# Nanobody variants at the surface of SecB

The starting design was a nanobody modelled against a largely helical face of the protein-export protein SecB. All structures and binding effects were computed rather than measured.

Target sequence: MTNGNGTPPEAAPPPQLNVLAQYTKDLSFENPNAPASLAPQPQQPAINIQINVGAKALAENEYEVTLSIEGKAEGASSLIFSFELQYAGVFRIVNVPQENLHPLVMIECPRLLFPFAREIIATAVRDGGFPPLMLDPVDFVGLYRQNMDRQAAEAQQASPN

Starting nanobody: EVQLVESGGGVVQPGGSLRLSCAASGFTISGAVMFWYRQAAGIERELIAAILPLLPPTYVDSVKGRFTISRDNSENTMYLQMNSLRAEDTGLYYCARVKGIPFDKDEKREAIWGQGTLVTVSS

The predicted pose of the binder on its target:
Amino acid sequence: MTNGNGTPPEAAPPPQLNVLAQYTKDLSFENPNAPASLAPQPQQPAINIQINVGAKALAENEYEVTLSIEGKAEGASSLIFSFELQYAGVFRIVNVPQENLHPLVMIECPRLLFPFAREIIATAVRDGGFPPLMLDPVDFVGLYRQNMDRQAAEAQQASPN
Amino acid sequence: EVQLVESGGGVVQPGGSLRLSCAASGFTISGAVMFWYRQAAGIERELIAAILPLLPPTYVDSVKGRFTISRDNSENTMYLQMNSLRAEDTGLYYCARVKGIPFDKDEKREAIWGQGTLVTVSS
């Protein structure tokens, strides 16, 4: 990797990220109204997805990042199915100043985990007797911005207590 | 002491090009996630692009293929190359950085913004 194209002196080492492990922490799938839930629906079910990213320091330069995805498919009057997935990885990140870590960890790590989480969910839904639910790609940069805006709004509300 | 200073804005005709610069001081951009936002009159700031230390940059659909984000680590400067400019690209362009540590609840996160540089696309 070339830094600064044509720079002769020694450059600072570039950022590096290694995936040390990946794993499911929790997976649940509910089909509580089976077998009736498998009958044709009069209207297309409403699908609602919630995505959250969490991080925890494990050691110097090592972090567990958890991608949490919850979903529900609802018919006109009842739940058809629901699922929850916590899919995580352990990441080693070096040559990044500590003050720069938050957006890197909260954006890049879940982008690396998402394709696996997507397949796990698709398989769980298919095994539940439904067509597989293939989640669209997630805009983790956009999600990060939204979380920053919400945190700022909550801090403003909390001040008067 | 941490500052971001945008430059390179100006008046340009539709179909034209501009290159915006975001000069950073007080920190090193090579390991940072950096953002470009724009703000048209009367509406909220819109995230348009992000440059990541490790993965490829991201863009909103309205600028994909026309805008390219980049950085020069030796100049500690991020750039936005804007091609095929349209009237709807008119606005105040900001660069931004978020400072923070990812083990959450006990750490503050802080958004650092530049002052903005104005881009006007007019015939």

With each chain numbered sequentially, not by an antibody scheme, the binder's CDR2 lay against SecB L104, I107 and E108, and its CDR3 ran along target residues Q98 to H102. CDR1 touched target P103 and, together with CDR2 and the framework, covered the helix bearing V141.

## 1. F27P, V33A and R97H

Binder F27 had grazed SecB E99, V33 had rested on target P103, and R97 had formed a salt bridge with E99 and a hydrogen bond to N100. Together, the mutations likely made the nanobody a far looser binder than the starting design. No reliable pose emerged. Losing the arginine's polar contacts may have contributed, but its effect was not isolated.

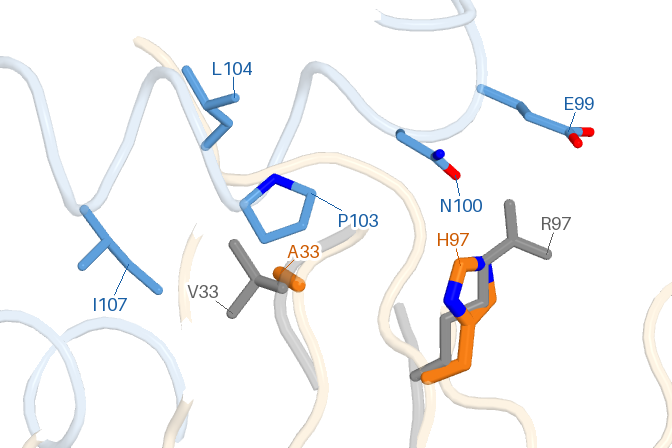
R97H and V33A laid onto the earlier pose near SecB E99, N100 and P103, with old side chains gray, new ones orange and target residues blue. Each close-up shows one of several predicted models, with close polar atoms joined by dashes; the discussion ignores those that don't recur across predictions.

## 2. L54M

In CDR2, L54 had packed against target P15, L17, L104 and E108, with a backbone hydrogen bond to E108. The variant's predicted binding was judged worse than the starting design's. Methionine kept these contacts and added target Q16, so lost contacts did not explain the result. Its more flexible chain may have been costlier to hold in place.

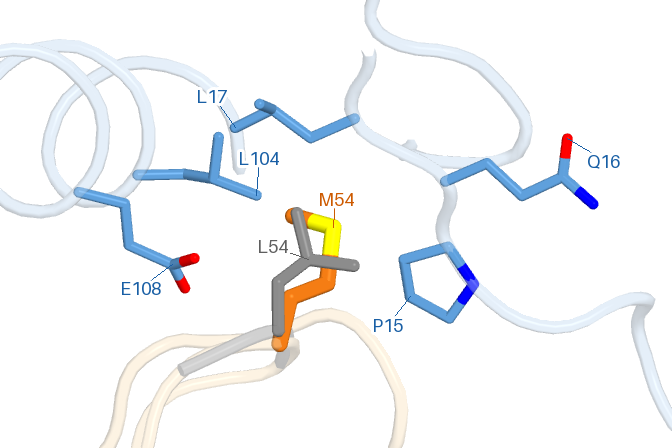
L54M beside SecB P15, Q16, L17, L104 and E108.

## 3. L55K

Binder L55 had lain against target E108, R111 and L112, its backbone hydrogen-bonded to E108. The modelled complex was far less tight than that of the starting design and had no dependable pose. Although E108 offered an opposite charge, lysine probably suited neither the nonpolar L112 nor the positive R111.

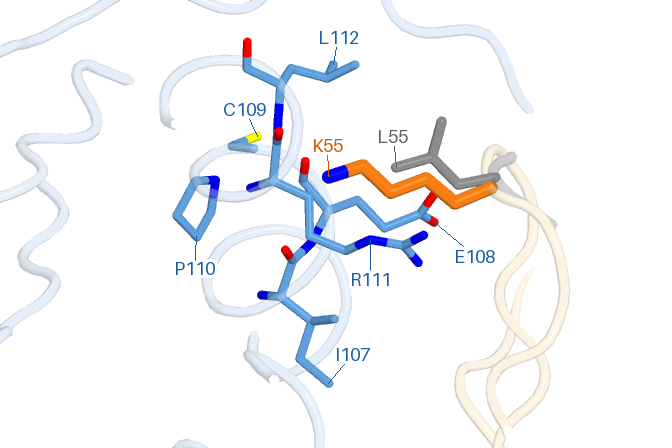
L55K laid onto the earlier pose near SecB E108, R111 and L112.

## 4. R109I

In CDR3, R109 had touched target H102 and hydrogen-bonded to Q151. The mutation appeared to help predicted binding and was carried forward. Isoleucine gave up the hydrogen bond but packed against both residues, suggesting that a compact nonpolar side chain fitted between these helices better than a long, charged one.

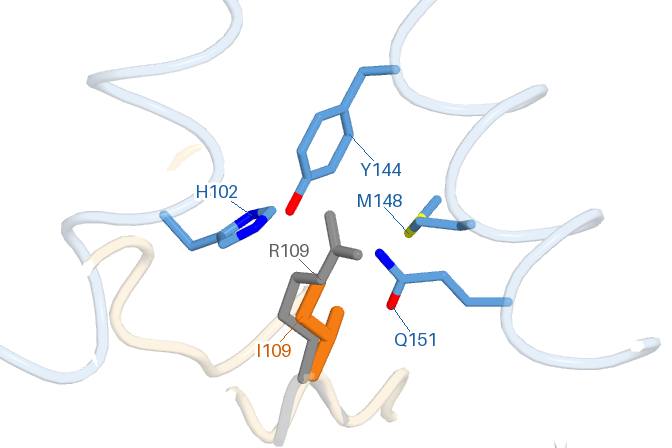
R109I among SecB H102, Y144, M148 and Q151.

## 5. L52N, L54Y and I109L

Binder L52 had contacted target I107 and E108; L54 had met target P15, L17 and E108; and I109 had touched target H102 and Q151. The combination was predicted to make a far looser binder than the best design so far. The variant could not be placed with confidence. Added polarity in CDR2 was one possible cause, though no mutation could be blamed individually.

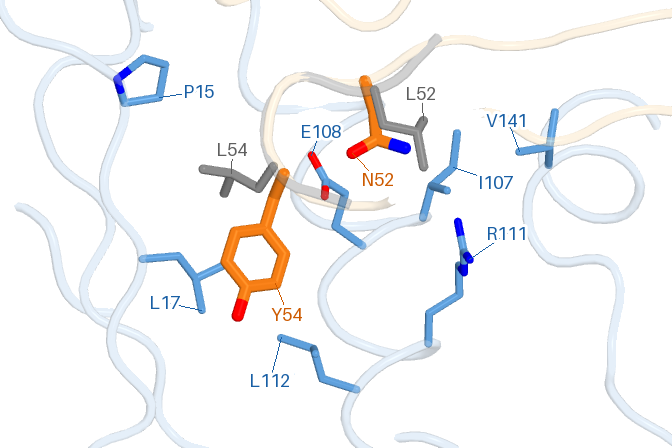
L54Y and L52N laid onto the earlier pose near SecB P15, L17, I107 and E108.

## 6. P53F, L55K and I101R

Binder P53 had rested on target P15 and L104, L55 on target E108, R111 and L112, and I101 on target Q98. Against the best design so far, computed binding was judged far worse. The pose was uncertain. L55K had been very damaging alone and may have sufficed here, leaving the other mutations' effects unknown.

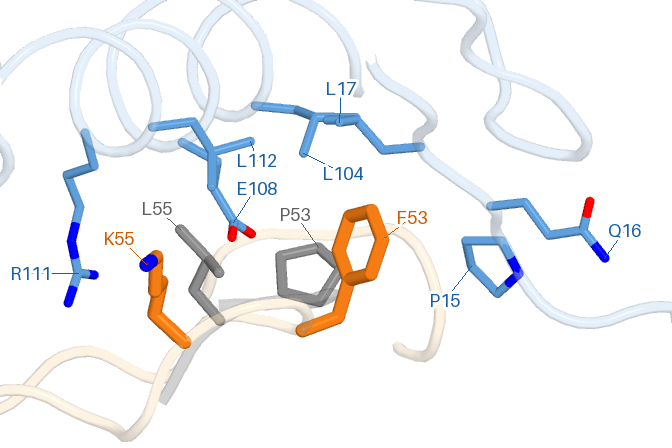
P53F and L55K near SecB P15, L104, E108, R111 and L112.

## 7. P53K

This variant changed only the CDR2 proline that had touched target P15 and L104. Its complex was predicted to be much less tight than that of the best design so far. No trustworthy pose was available, but lysine plausibly relaxed a loop shaped by proline while bringing charge to a nonpolar patch.

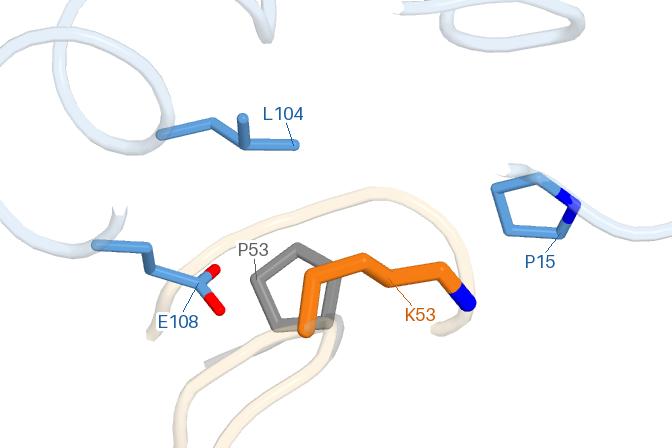
P53K beside SecB P15, L104 and E108.

## 8. A111L

A111, in CDR3, had made no steady contact with SecB. Leucine seemed to help binding in the model and was kept alongside R109I. It reached target M148, probably adding hydrophobic burial that alanine was too short to provide. Elsewhere, binder T28 and S30 gained backbone hydrogen bonds to target N100, and T28 met target P97, while binder F35 and L47 lost some packing.

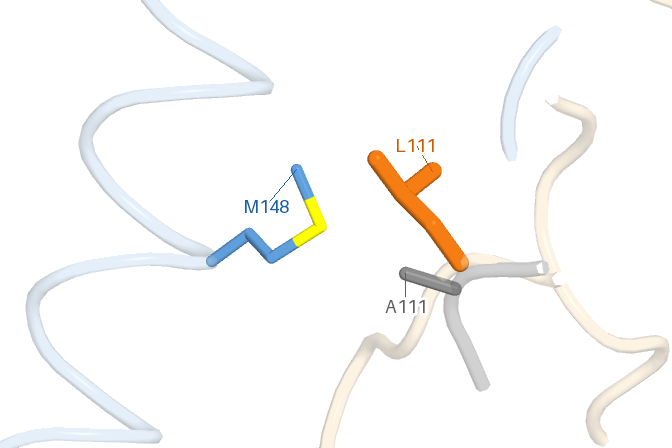
A111L next to SecB M148.

## 9. A32S

In CDR1, A32 had sat against target N100. The mutation likely made the nanobody a far looser binder than the best design so far. Serine hydrogen-bonded to N100, but binder S30 lost its own bond to that residue and T28 left target P97. The hydroxyl may have displaced the loop, costing more than its new bond returned.

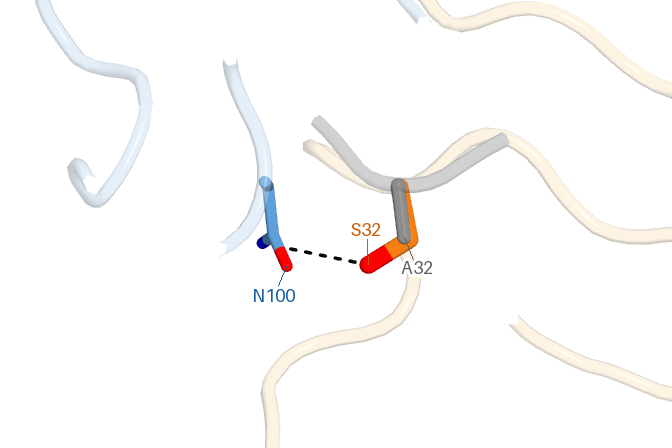
A32S next to SecB N100.

## 10. A32L, V33I and I101L

Binder A32 had touched target N100, V33 had covered target P103 and I107, and I101 had met target H102. Predicted binding was rated far below that of the best design so far, and no convincing pose was found. Larger side chains may have crowded CDR1 against the helix, although the mutations were not tested separately.

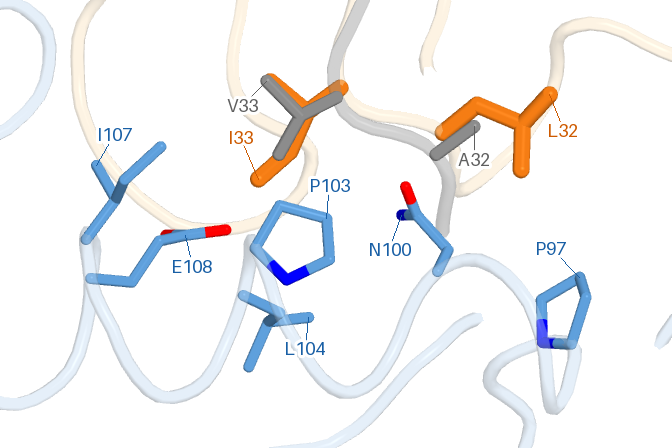
V33I and A32L near SecB N100, P103, L104 and I107.

## 11. L52G, L54F and F103P

Binder L52 had packed against target I107 and E108, and L54 against target P15, L17 and E108. In CDR3, F103 had contacted target A55, Y63, H102 and V105. The modelled complex was tighter than that of the best design so far, and all three mutations were carried forward.

G52 only brushed target E108. F54 spread over target P15, Q16, L17 and L104, keeping the backbone bond to E108, and binder P103 settled against target Y63, L101, H102 and V105. Binder F35 also regained target I107. The aromatic ring may have covered its patch better, and proline may have stiffened CDR3, but the gain could be assigned only to the set.

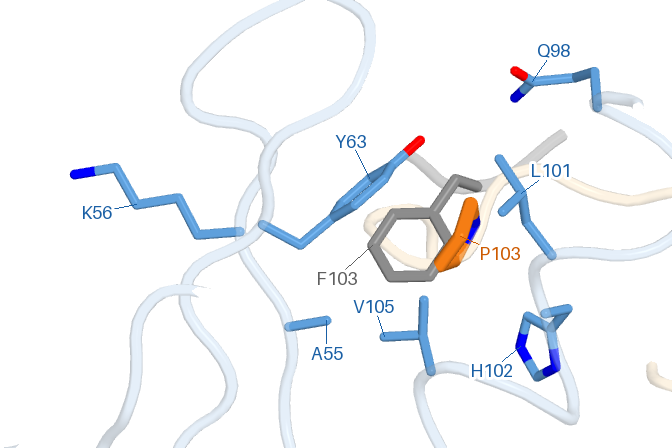
F103P near SecB A55, Y63, L101, H102 and V105.

## 12. I109S

Binder I109 had by now contacted target H102, Y144, M148 and Q151, with a backbone hydrogen bond to Q151. Serine appeared to hurt predicted binding relative to the best design so far. It made only a hydrogen bond to Y144. As with arginine earlier, a polar contact seemed a poor substitute for nonpolar packing here.

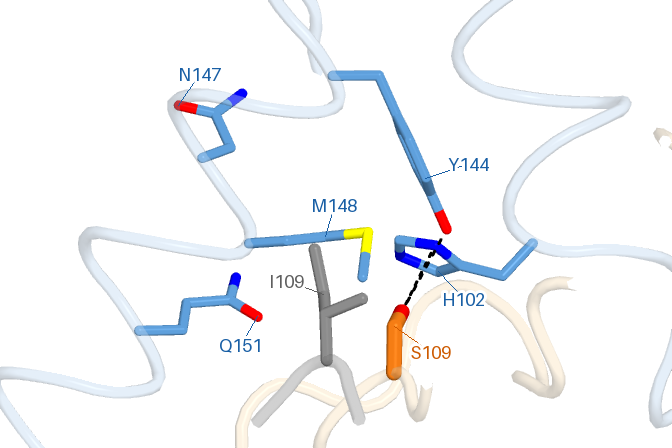
I109S among SecB H102, Y144, M148 and Q151.

## 13. T28Y

In CDR1, T28 had made a backbone hydrogen bond to target N100. The mutation left the binder neither tighter nor looser in the prediction than the best design so far, and was not kept. Tyrosine touched target A12 instead, while binder S30 lost target P15, so gains and losses may have cancelled.

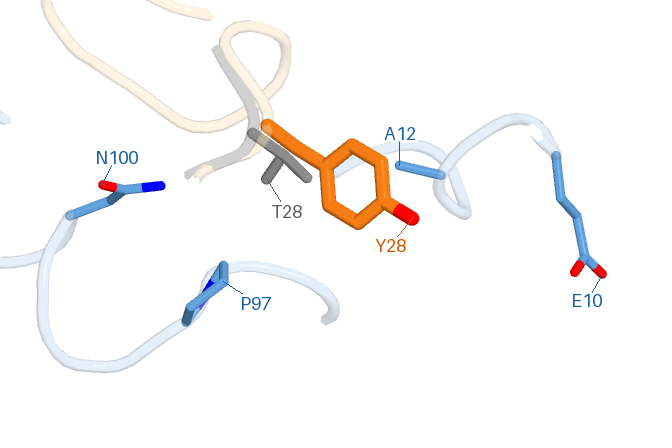
T28Y near SecB E10, A12, P97 and N100.

## 14. G100K

G100, in CDR3, had only skimmed target E99. The variant's computed binding was judged far worse than that of the best design so far. Lysine packed against E99 without forming a salt bridge, and binder S30, A32 and T58 lost contacts, though P53 and F54 gained some. The loop may have needed a backbone shape that glycine adopts more easily.

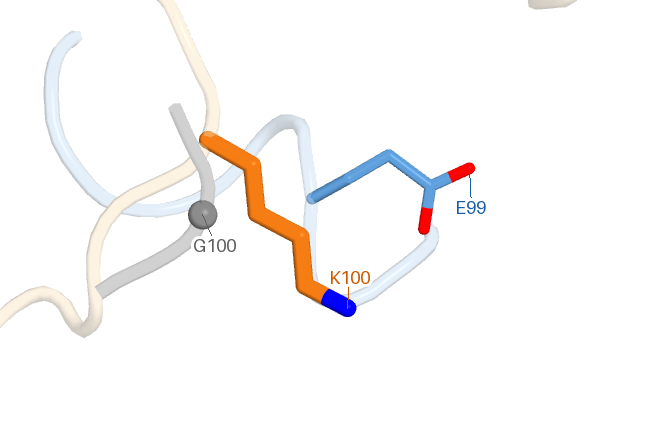
G100K next to SecB E99.

## 15. R97F

Binder R97 had hydrogen-bonded to target N100 and the backbone of E99. The complex was predicted to hold less tightly than that of the best design so far. Phenylalanine scarcely reached N100, and contacts shifted elsewhere in the loops. Its inability to donate those hydrogen bonds probably accounted for the decline.

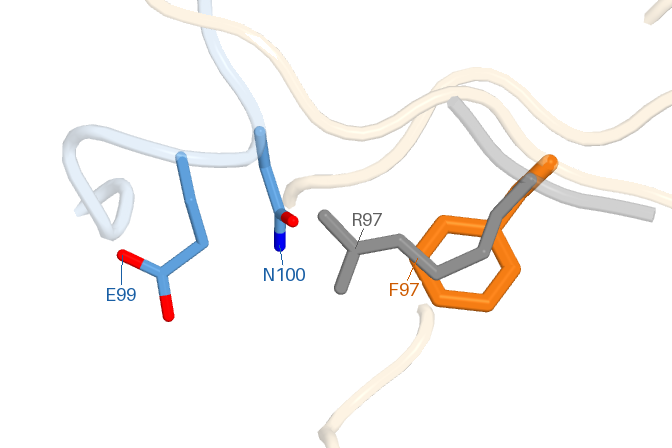
R97F beside SecB E99 and N100.

## What the predictions favored

The best design overall carried L52G, L54F, F103P, R109I and A111L. Its predicted binding was far better than the starting design's, and its interface was modelled with confidence.

Final nanobody: EVQLVESGGGVVQPGGSLRLSCAASGFTISGAVMFWYRQAAGIERELIAAIGPFLPPTYVDSVKGRFTISRDNSENTMYLQMNSLRAEDTGLYYCARVKGIPPDKDEKIELIWGQGTLVTVSS

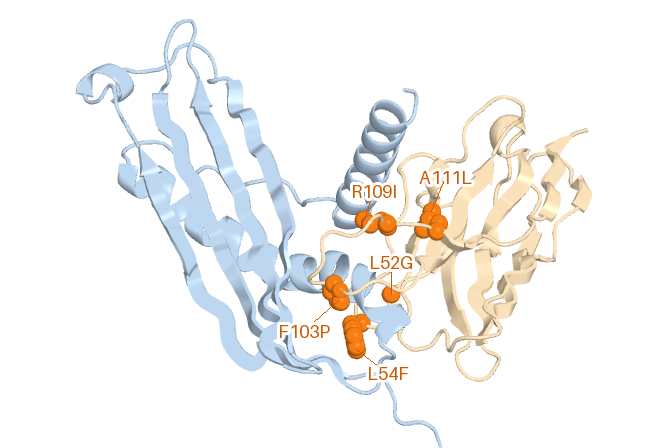
The final complex, with SecB pale blue, the nanobody pale orange and side chains that differ from the start as orange spheres.

The predictions favored nonpolar packing supported by well-placed hydrogen bonds. In CDR2, this meant proline at 53 against target L104 and leucine at 55 against target E108, R111 and L112, with the loop's backbone bonded to E108. In CDR3, it meant isoleucine at 109 and leucine at 111 near target M148, and arginine at 97 bonding to target E99 and N100. Binder G52, F54 and P103 were supported only as a group.

The predictions disfavored lysine at binder positions 53, 55 and 100, even near a target glutamate, as well as methionine at 54, phenylalanine at 97 and polar residues at 109. Facing target E99 and N100, they favored keeping binder G100 and A32 small.